Engineer: The target is a prefoldin subunit from a scarab beetle. The site spans a helix, neighboring strands and the loops around them.

The target sequence is: MNIVDNKIKEYENFLEDVLKKDLREIDIKLNQSVEKYEEWENLQNTIRIWQTLNEKDLKMLVPLGNNINVNATAEDYDKLLVDIGVGCLLEMSFEEALKYSNIRMKVVKKDIDHYRQLAVHVKVKMKLVLLGINELILTK

The starting minibinder, 67 residues long, is: GRIIPRPSKKARRKVRRALRRLNRGIKRLQRKIASGDDTPETREQLKQAQKQYLYVLRFGPEIFERQ

A model of the two together, with the target as the first chain:
């Protein structure tokens, strides 16, 4: 393997072991942020649907996980307990929960935009490395 | 506005886990509807999951605190 082939291999290893790894890690964080955003959207959609339902009683079996099920029997409620982080729940009206979720979604959207920008930067570096490899191949 | 009881860390964690599982189920049903698998049965399942989600939001902390 000559000096040029060794440089090509080094660039290929950098592409596979560093840049592609960085991109996968960024994609994981991006997906986690998108999931958080979708959870807030589901809260909002659920509140809006509940406000339009003609039948507002809760007579159903509610699965809680770990083989725990509860018969739901409440007929009227107008408040929610919303997870505000740090292990705290805050009692909110539906209107307050919609406003709070809008604020949280703006914060999460900034995270999504941040990770998308990081992915673009890594992809640009990957393209430059590929162009460098191609240049080395052409000058062999 | 009213004074809100402060649930234990264990109860809050259990509520969060239950809500995440229900949210994943809701998301799955919404994707089925969006992909064209839109049946009255799927829509009823979605409505029930959303009702369950609201119940856990409102009453989950009290239920898990008693456990």
């Amino acid at each position: 393997m000559n000096i040029v082939d060794n440089k090509i291999k080094e660039y290929e290893n950098f592409l596979e072991d560093v840049l592609k790894k960085d991109l996968r890690e960024i994609d994981i964080k991006l997906n986690q942020s998108v999931e958080k955003y979708e959870e807030w959207e589901n809260l909002q959609n659920t509140i809006r649907i509940w406000q339009t339902l003609n039948e507002k009683d809760l007579k159903m079996l509610v699965p809680l996980g770990n083989n725990i099920n509860v018969n739901a029997t409440a007929e009227d409620y107008d408040k929610l307990l919303v997870d505000i982080g740090v292990g705290c729940l805050l009692e909110m009206s539906f209107e307050e929960a919609l406003k709070y979720s809008n604020i949280r979604m703006k914060v999460v959207k900034k995270d999504i935009d941040h990770y998308r920008q990081l992915a673009v930067h890594v992809k640009v570096k990957m393209k430059l490395v590929l162009l460098g490899i191609n240049e080395l191949i052409l000058t062999k | 506005g009213r004074i809100i009881p402060r649930p234990s860390k264990k109860a809050r964690r259990k509520v969060r886990r239950a809500l995440r599982r229900l949210n994943r189920g809701i998301k799955r049903l919404q994707r089925k509807i969006a992909s064209g698998d839109d049946t009255p049965e799927t829509r009823e399942q979605l409505k029930q999951a959303q009702k369950q989600y609201l119940y856990v939001l409102r009453f989950g902390p009290e239920i898990f605190e008693r456990q």

How do they fit together?

Analyst: All the structures and binding outcomes here come from computation, and none is measured. The binder's second helix supplies most of the interface. Its Leu54, Tyr55 and Phe59 meet a hydrophobic target surface that includes Trp50, Leu58, Tyr77 and Leu80. The first helix adds polar contacts, and an N-terminal strand lies against target Leu81 and Glu91. This design begins as the current lead.

Engineer: What happens with I4P in the binder's strand, together with Q48N in its second helix?

Analyst: Predicted binding is about the same. Binder Ile4 originally rests on target Leu81, while Gln48 grazes target Met60. Proline removes a backbone NH and usually suits strands poorly, but this candidate has no reliable pose to show how it is accommodated.

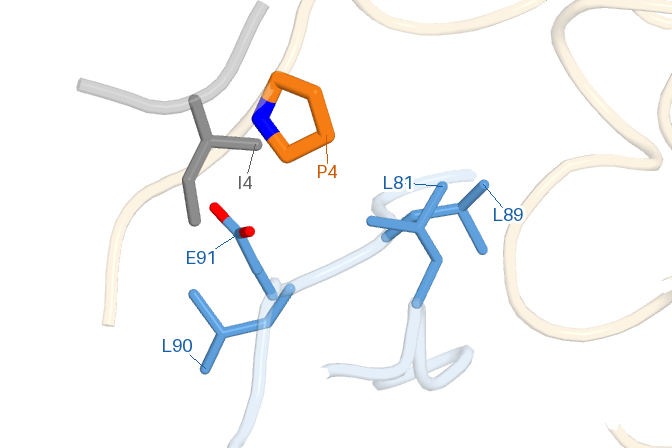
The I4P edit, with the old side chain gray, the new one orange, and target Leu81, Leu89, Leu90 and Glu91 blue. Throughout, dashed lines are the polar contacts of just the one model drawn; the discussion ignores those that don't recur across predictions.

Engineer: And R16N, in the first helix?

Analyst: Predicted affinity falls. Binder Arg16 has no consistent partner in the current lead, and the asparagine version cannot be placed with confidence, so these contacts don't explain the loss. Arginine stays.

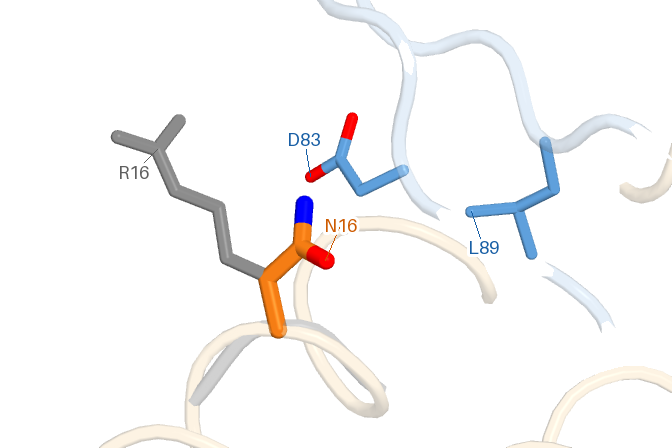
R16N laid onto the earlier design's pose, with target Asp83 and Leu89.

Engineer: Back in the strand, what does I4F do?

Analyst: The modelled interaction is essentially unchanged. An aromatic ring replaces the branched side chain that meets target Leu81. The position stays hydrophobic, though where the ring sits is uncertain.

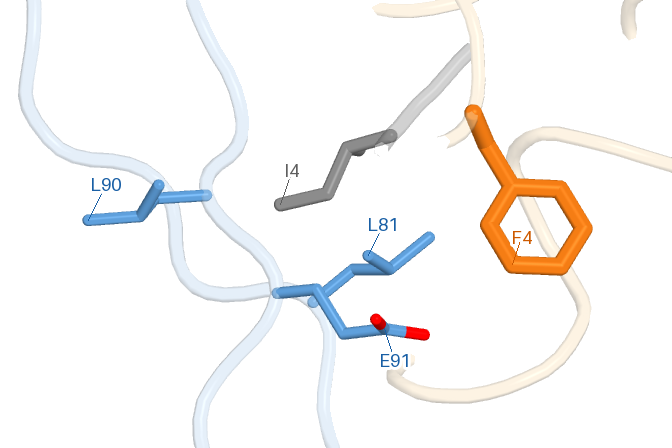
I4F superposed on the earlier design's pose, with target Leu81, Leu90 and Glu91.

Engineer: How about R21D in the first helix plus K47M in the second?

Analyst: This candidate is predicted to bind about as well as the current lead. Binder Arg21 hydrogen-bonds to the backbone of target Pro63, and Lys47 brushes target Leu53. Aspartate cannot donate that bond, which suggests it is dispensable, but the new arrangement is unresolved.

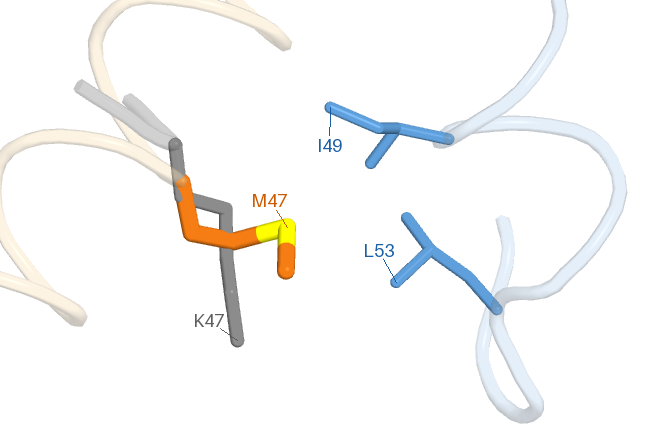
K47M beside target Ile49 and Leu53.

Engineer: What comes of Q48M alone?

Analyst: Predicted affinity holds steady. Methionine settles against target Met60, which glutamine only skims. Two flexible, nonpolar side chains are a reasonable match, yet the closer contact brings no evident gain.

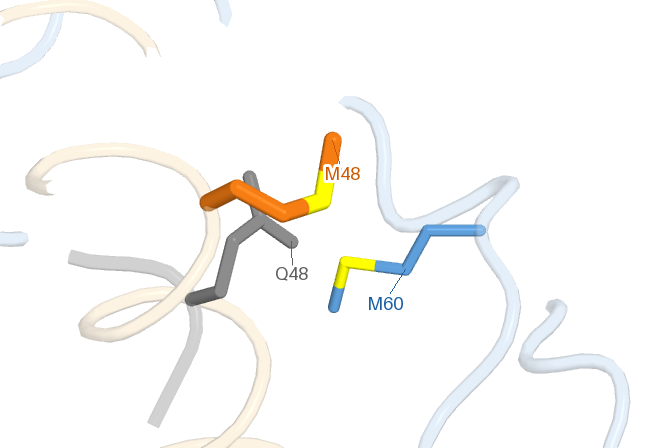
Q48M beside target Met60.

Engineer: And V56E, further along that helix?

Analyst: There is little change in predicted binding. Binder Val56 makes only glancing contact with target Val62 and Leu64. A charge might be tolerated at so peripheral a position, though there is no dependable structure to confirm it.

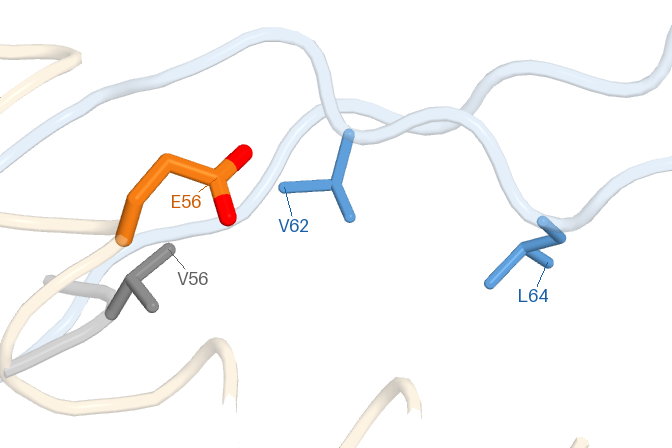
V56E with target Val62 and Leu64.

Engineer: What about Q48W and I63L, both in the second helix?

Analyst: The modelled interaction stays about as strong. Tryptophan exchanges a faint contact with target Met60 for one with Val62. Binder Ile63 lightly touches target Leu64 and Val70, and leucine keeps only the latter. Elsewhere, binder Arg58 shifts from target Tyr77 to Leu80, while binder Lys51 and Tyr55 lose target Met60 and Val62, respectively.

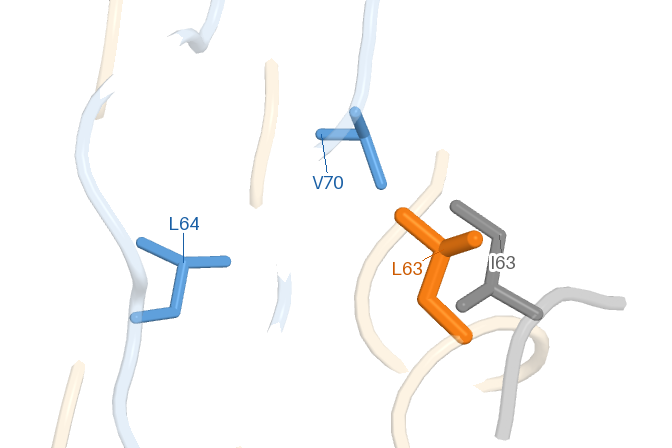
I63L with target Leu64 and Val70.

Engineer: What is the effect of P61N, toward the end of that helix?

Analyst: Predicted binding is comparable to the current lead's. Binder Pro61 sets its nonpolar ring against target Leu89. Asparagine is polar and restores a backbone NH, and the outcome suggests the ring is not essential, but the new side chain's position is too uncertain to say why.

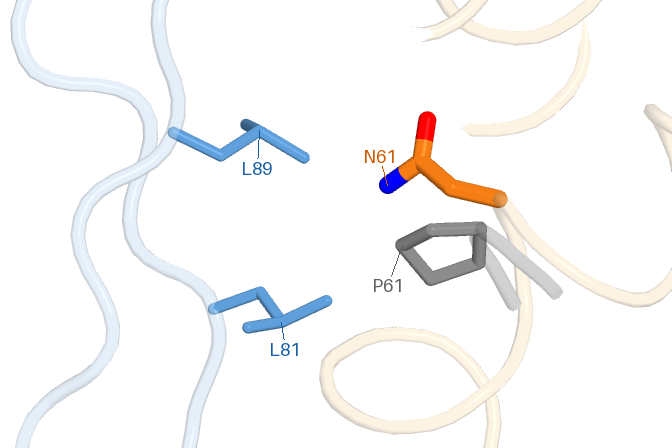
P61N with target Leu81 and Leu89.

Engineer: How does R58L, in the same helix, fare?

Analyst: It is predicted to bind worse. Binder Arg58 lies along target Tyr77 and Lys79 and hydrogen-bonds to the Lys79 backbone. Leucine lacks both the reach and the charged tip, a plausible cause, although its own placement is uncertain.

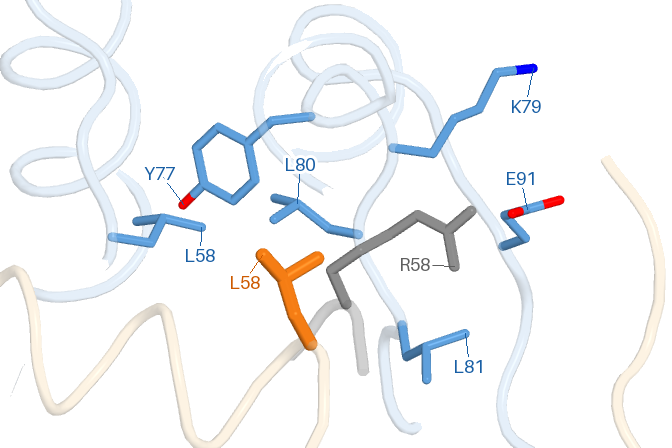
R58L among target residues including Tyr77, Lys79, Leu80 and Glu91.

Engineer: What does K47W do?

Analyst: Predicted affinity stays level. Where lysine hardly reaches target Leu53, tryptophan covers both Ile49 and Leu53. Binder Arg24 gains a salt bridge to target Glu35, and binder Phe59 packs more widely, but binder Gln52 loses its hydrogen bond to the backbone of target Leu61. Extra contact need not mean a net benefit.

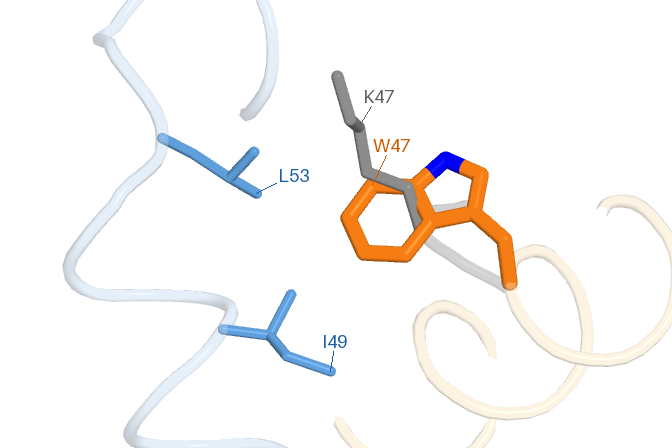
K47W is shown with target Ile49 and Leu53.

Engineer: And Q30T in the first helix, paired with R58K?

Analyst: The modelled interaction gets weaker. Binder Gln30 has no stable target contact, so suspicion falls on losing Arg58 beside target Tyr77 and Lys79. Together with the leucine result, this suggests that arginine offers more than positive charge. However, the lysine edit isn't isolated, and this candidate has no trustworthy pose.

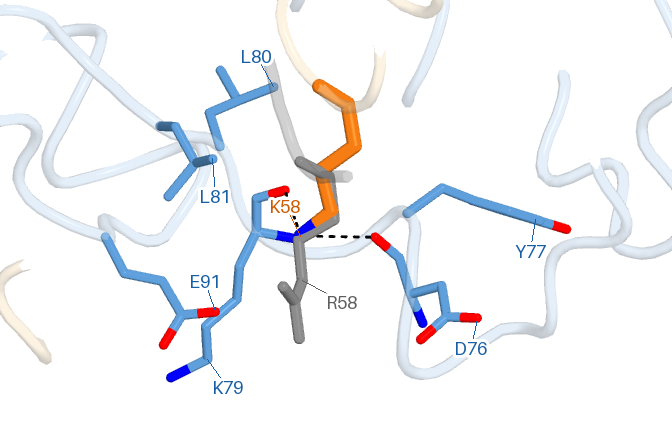
R58K with target residues including Asp76, Tyr77, Lys79 and Glu91.

Engineer: What about R12T, also in the first helix?

Analyst: Predicted binding is much the same, so the starting design remains the current lead. Neither side chain engages the target steadily. Binder Lys47 picks up target Leu53 and a salt bridge to Glu55. Binder Gln52 and Arg58 lose their hydrogen bonds to the target backbone, and Arg58 also leaves target Tyr77, so those contacts alone may not explain arginine's value.

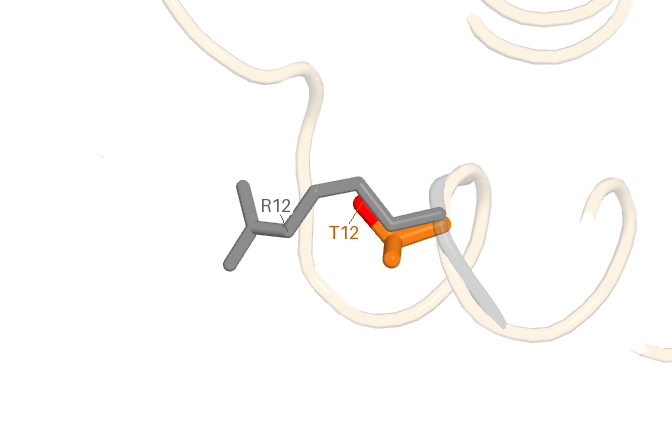
R12T with the old binder laid onto the new pose and no target residue close enough to draw.

Engineer: What happens with R6Q, in the loop after the strand?

Analyst: Predicted affinity rises, and this candidate becomes the current lead. Binder Arg6 has no settled partner, whereas glutamine hydrogen-bonds to target Asp83 and nestles against Gly87, Cys88 and Leu89. Its backbone also bonds to that of Gly87. The shorter, neutral side chain probably lets the loop lie closer to the target strand. Elsewhere, binder Arg58 gains a salt bridge to target Glu91, and binder Lys47 meets target Leu53.

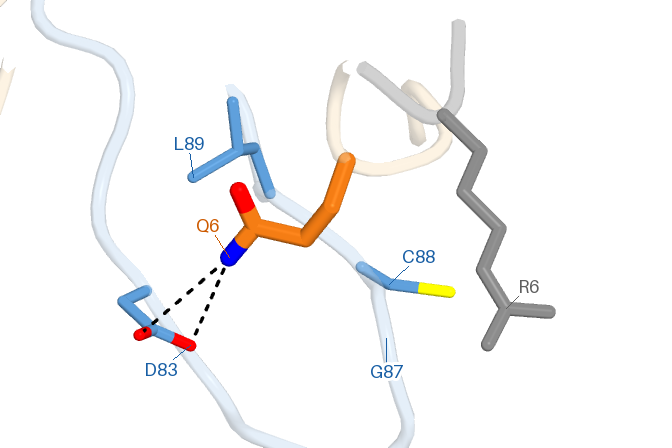
R6Q with target Asp83, Gly87, Cys88 and Leu89, the old binder laid onto the new pose.

Engineer: On that background, what does Q50A in the second helix do?

Analyst: Predicted binding is far stronger, and the edit is carried forward. Binder Gln50 presses against target Thr46 and Ile49, while alanine keeps only Ile49. Alanine favors helices, and removing a larger polar group may help this helix seat on a mostly nonpolar surface. Hydrogen bonds also appear from binder Gly1 and Arg21 to the backbones of target Glu91 and Pro63, and from binder Gln30 to target Asn45.

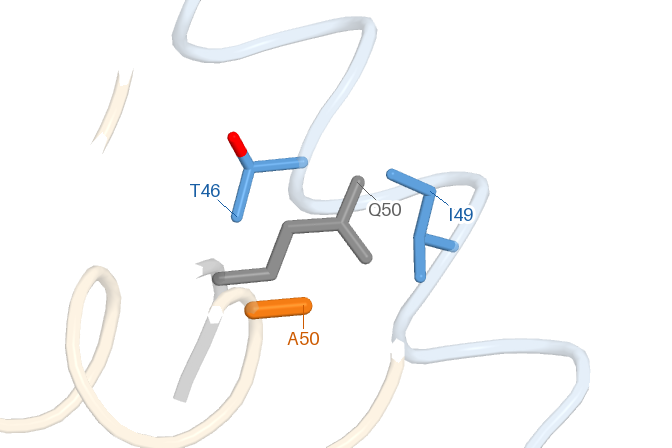
Q50A beside target Thr46 and Ile49.

Engineer: And K51Y, next door?

Analyst: The modelled interaction hardly changes, and lysine stays. Binder Lys51 contacts target Trp50, Leu58 and Met60 and hydrogen-bonds to the Asp57 backbone. Tyrosine keeps Trp50 and adds target Tyr77 but gives up the rest, apparently an even trade.

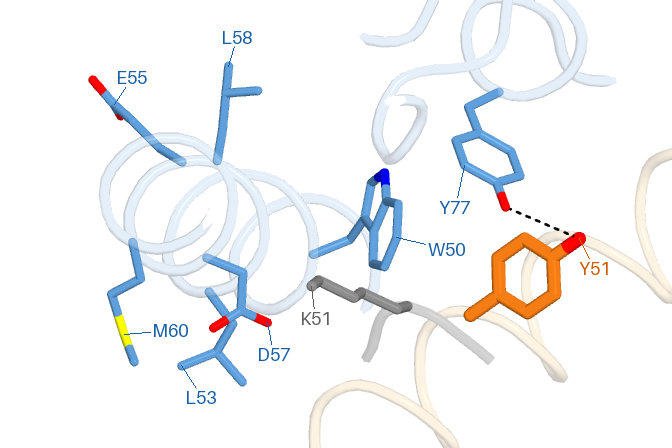
K51Y among target residues including Trp50, Asp57, Leu58, Met60 and Tyr77.

Engineer: What about R2Q in the strand together with K51R?

Analyst: This candidate is predicted to bind better, and both edits are kept. Binder Gln2 preserves the packing and backbone hydrogen bond that Arg2 makes with target Glu91. Binder Arg51 retains lysine's packing partners, adds target Tyr77, and replaces the Asp57 bond with hydrogen bonds to Tyr77 and the Ala72 backbone. Its long stem and branched polar tip make it the likelier contributor, but neither edit appears alone. Binder Gln30, Leu46 and Lys47 also gain packing against target Ile49, Leu53 and Trp50, respectively, while binder Arg21 loses its bond to target Pro63.

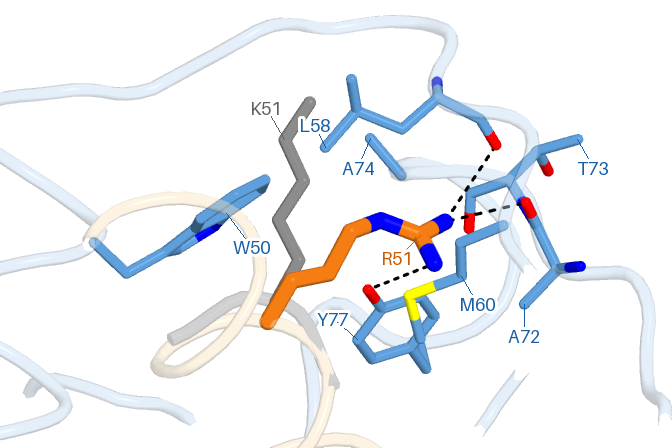
K51R among target residues including Trp50, Leu58, Met60, Ala72 and Tyr77.

Engineer: Which design is best overall?

Analyst: The one carrying R2Q, R6Q, Q50A and K51R. Its predicted binding is far stronger than the starting design's, and its interface is modelled with confidence.

Its sequence is: GQIIPQPSKKARRKVRRALRRLNRGIKRLQRKIASGDDTPETREQLKQAARQYLYVLRFGPEIFERQ

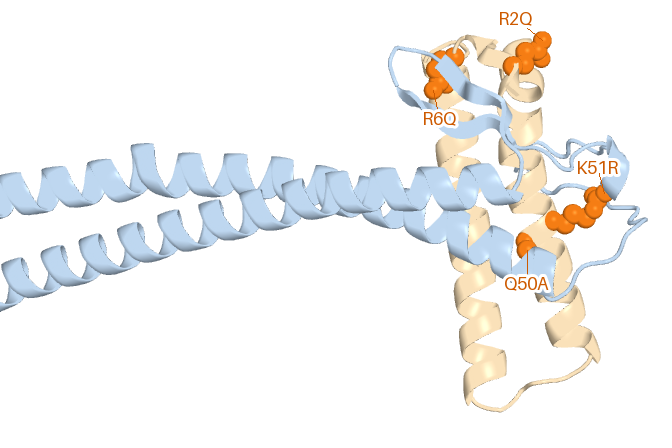
The whole final complex, with the target pale blue, the binder pale orange and the side chains that differ from the start as orange spheres.

Engineer: So what does this target want from a binder?

Analyst: The predictions favor a helix with a hydrophobic face. Binder Leu54 and Leu57 cover the region around target Leu43, Trp50 and Leu80, flanked by binder Tyr53, Tyr55 and Phe59. Binder position 50 does best with a small alanine against target Ile49 and Trp50. Arginines at 51 and 58 combine packing near target Tyr77 with polar bonds, though the evidence for Arg51 comes from a paired edit.

They also favor a binder strand whose positions 2 and 4 pair with the backbone of target Glu91 and Leu89, followed by glutamine at 6 reaching target Asp83.

They argue against replacing binder Arg58 or Arg16. The latter forms a salt bridge with target Glu39 in the final model, a possible reason for its importance. Larger hydrophobic side chains at binder positions 4, 47 and 48 bring no predicted gain, so close fit and well-placed polar groups appear to count for more than bulk.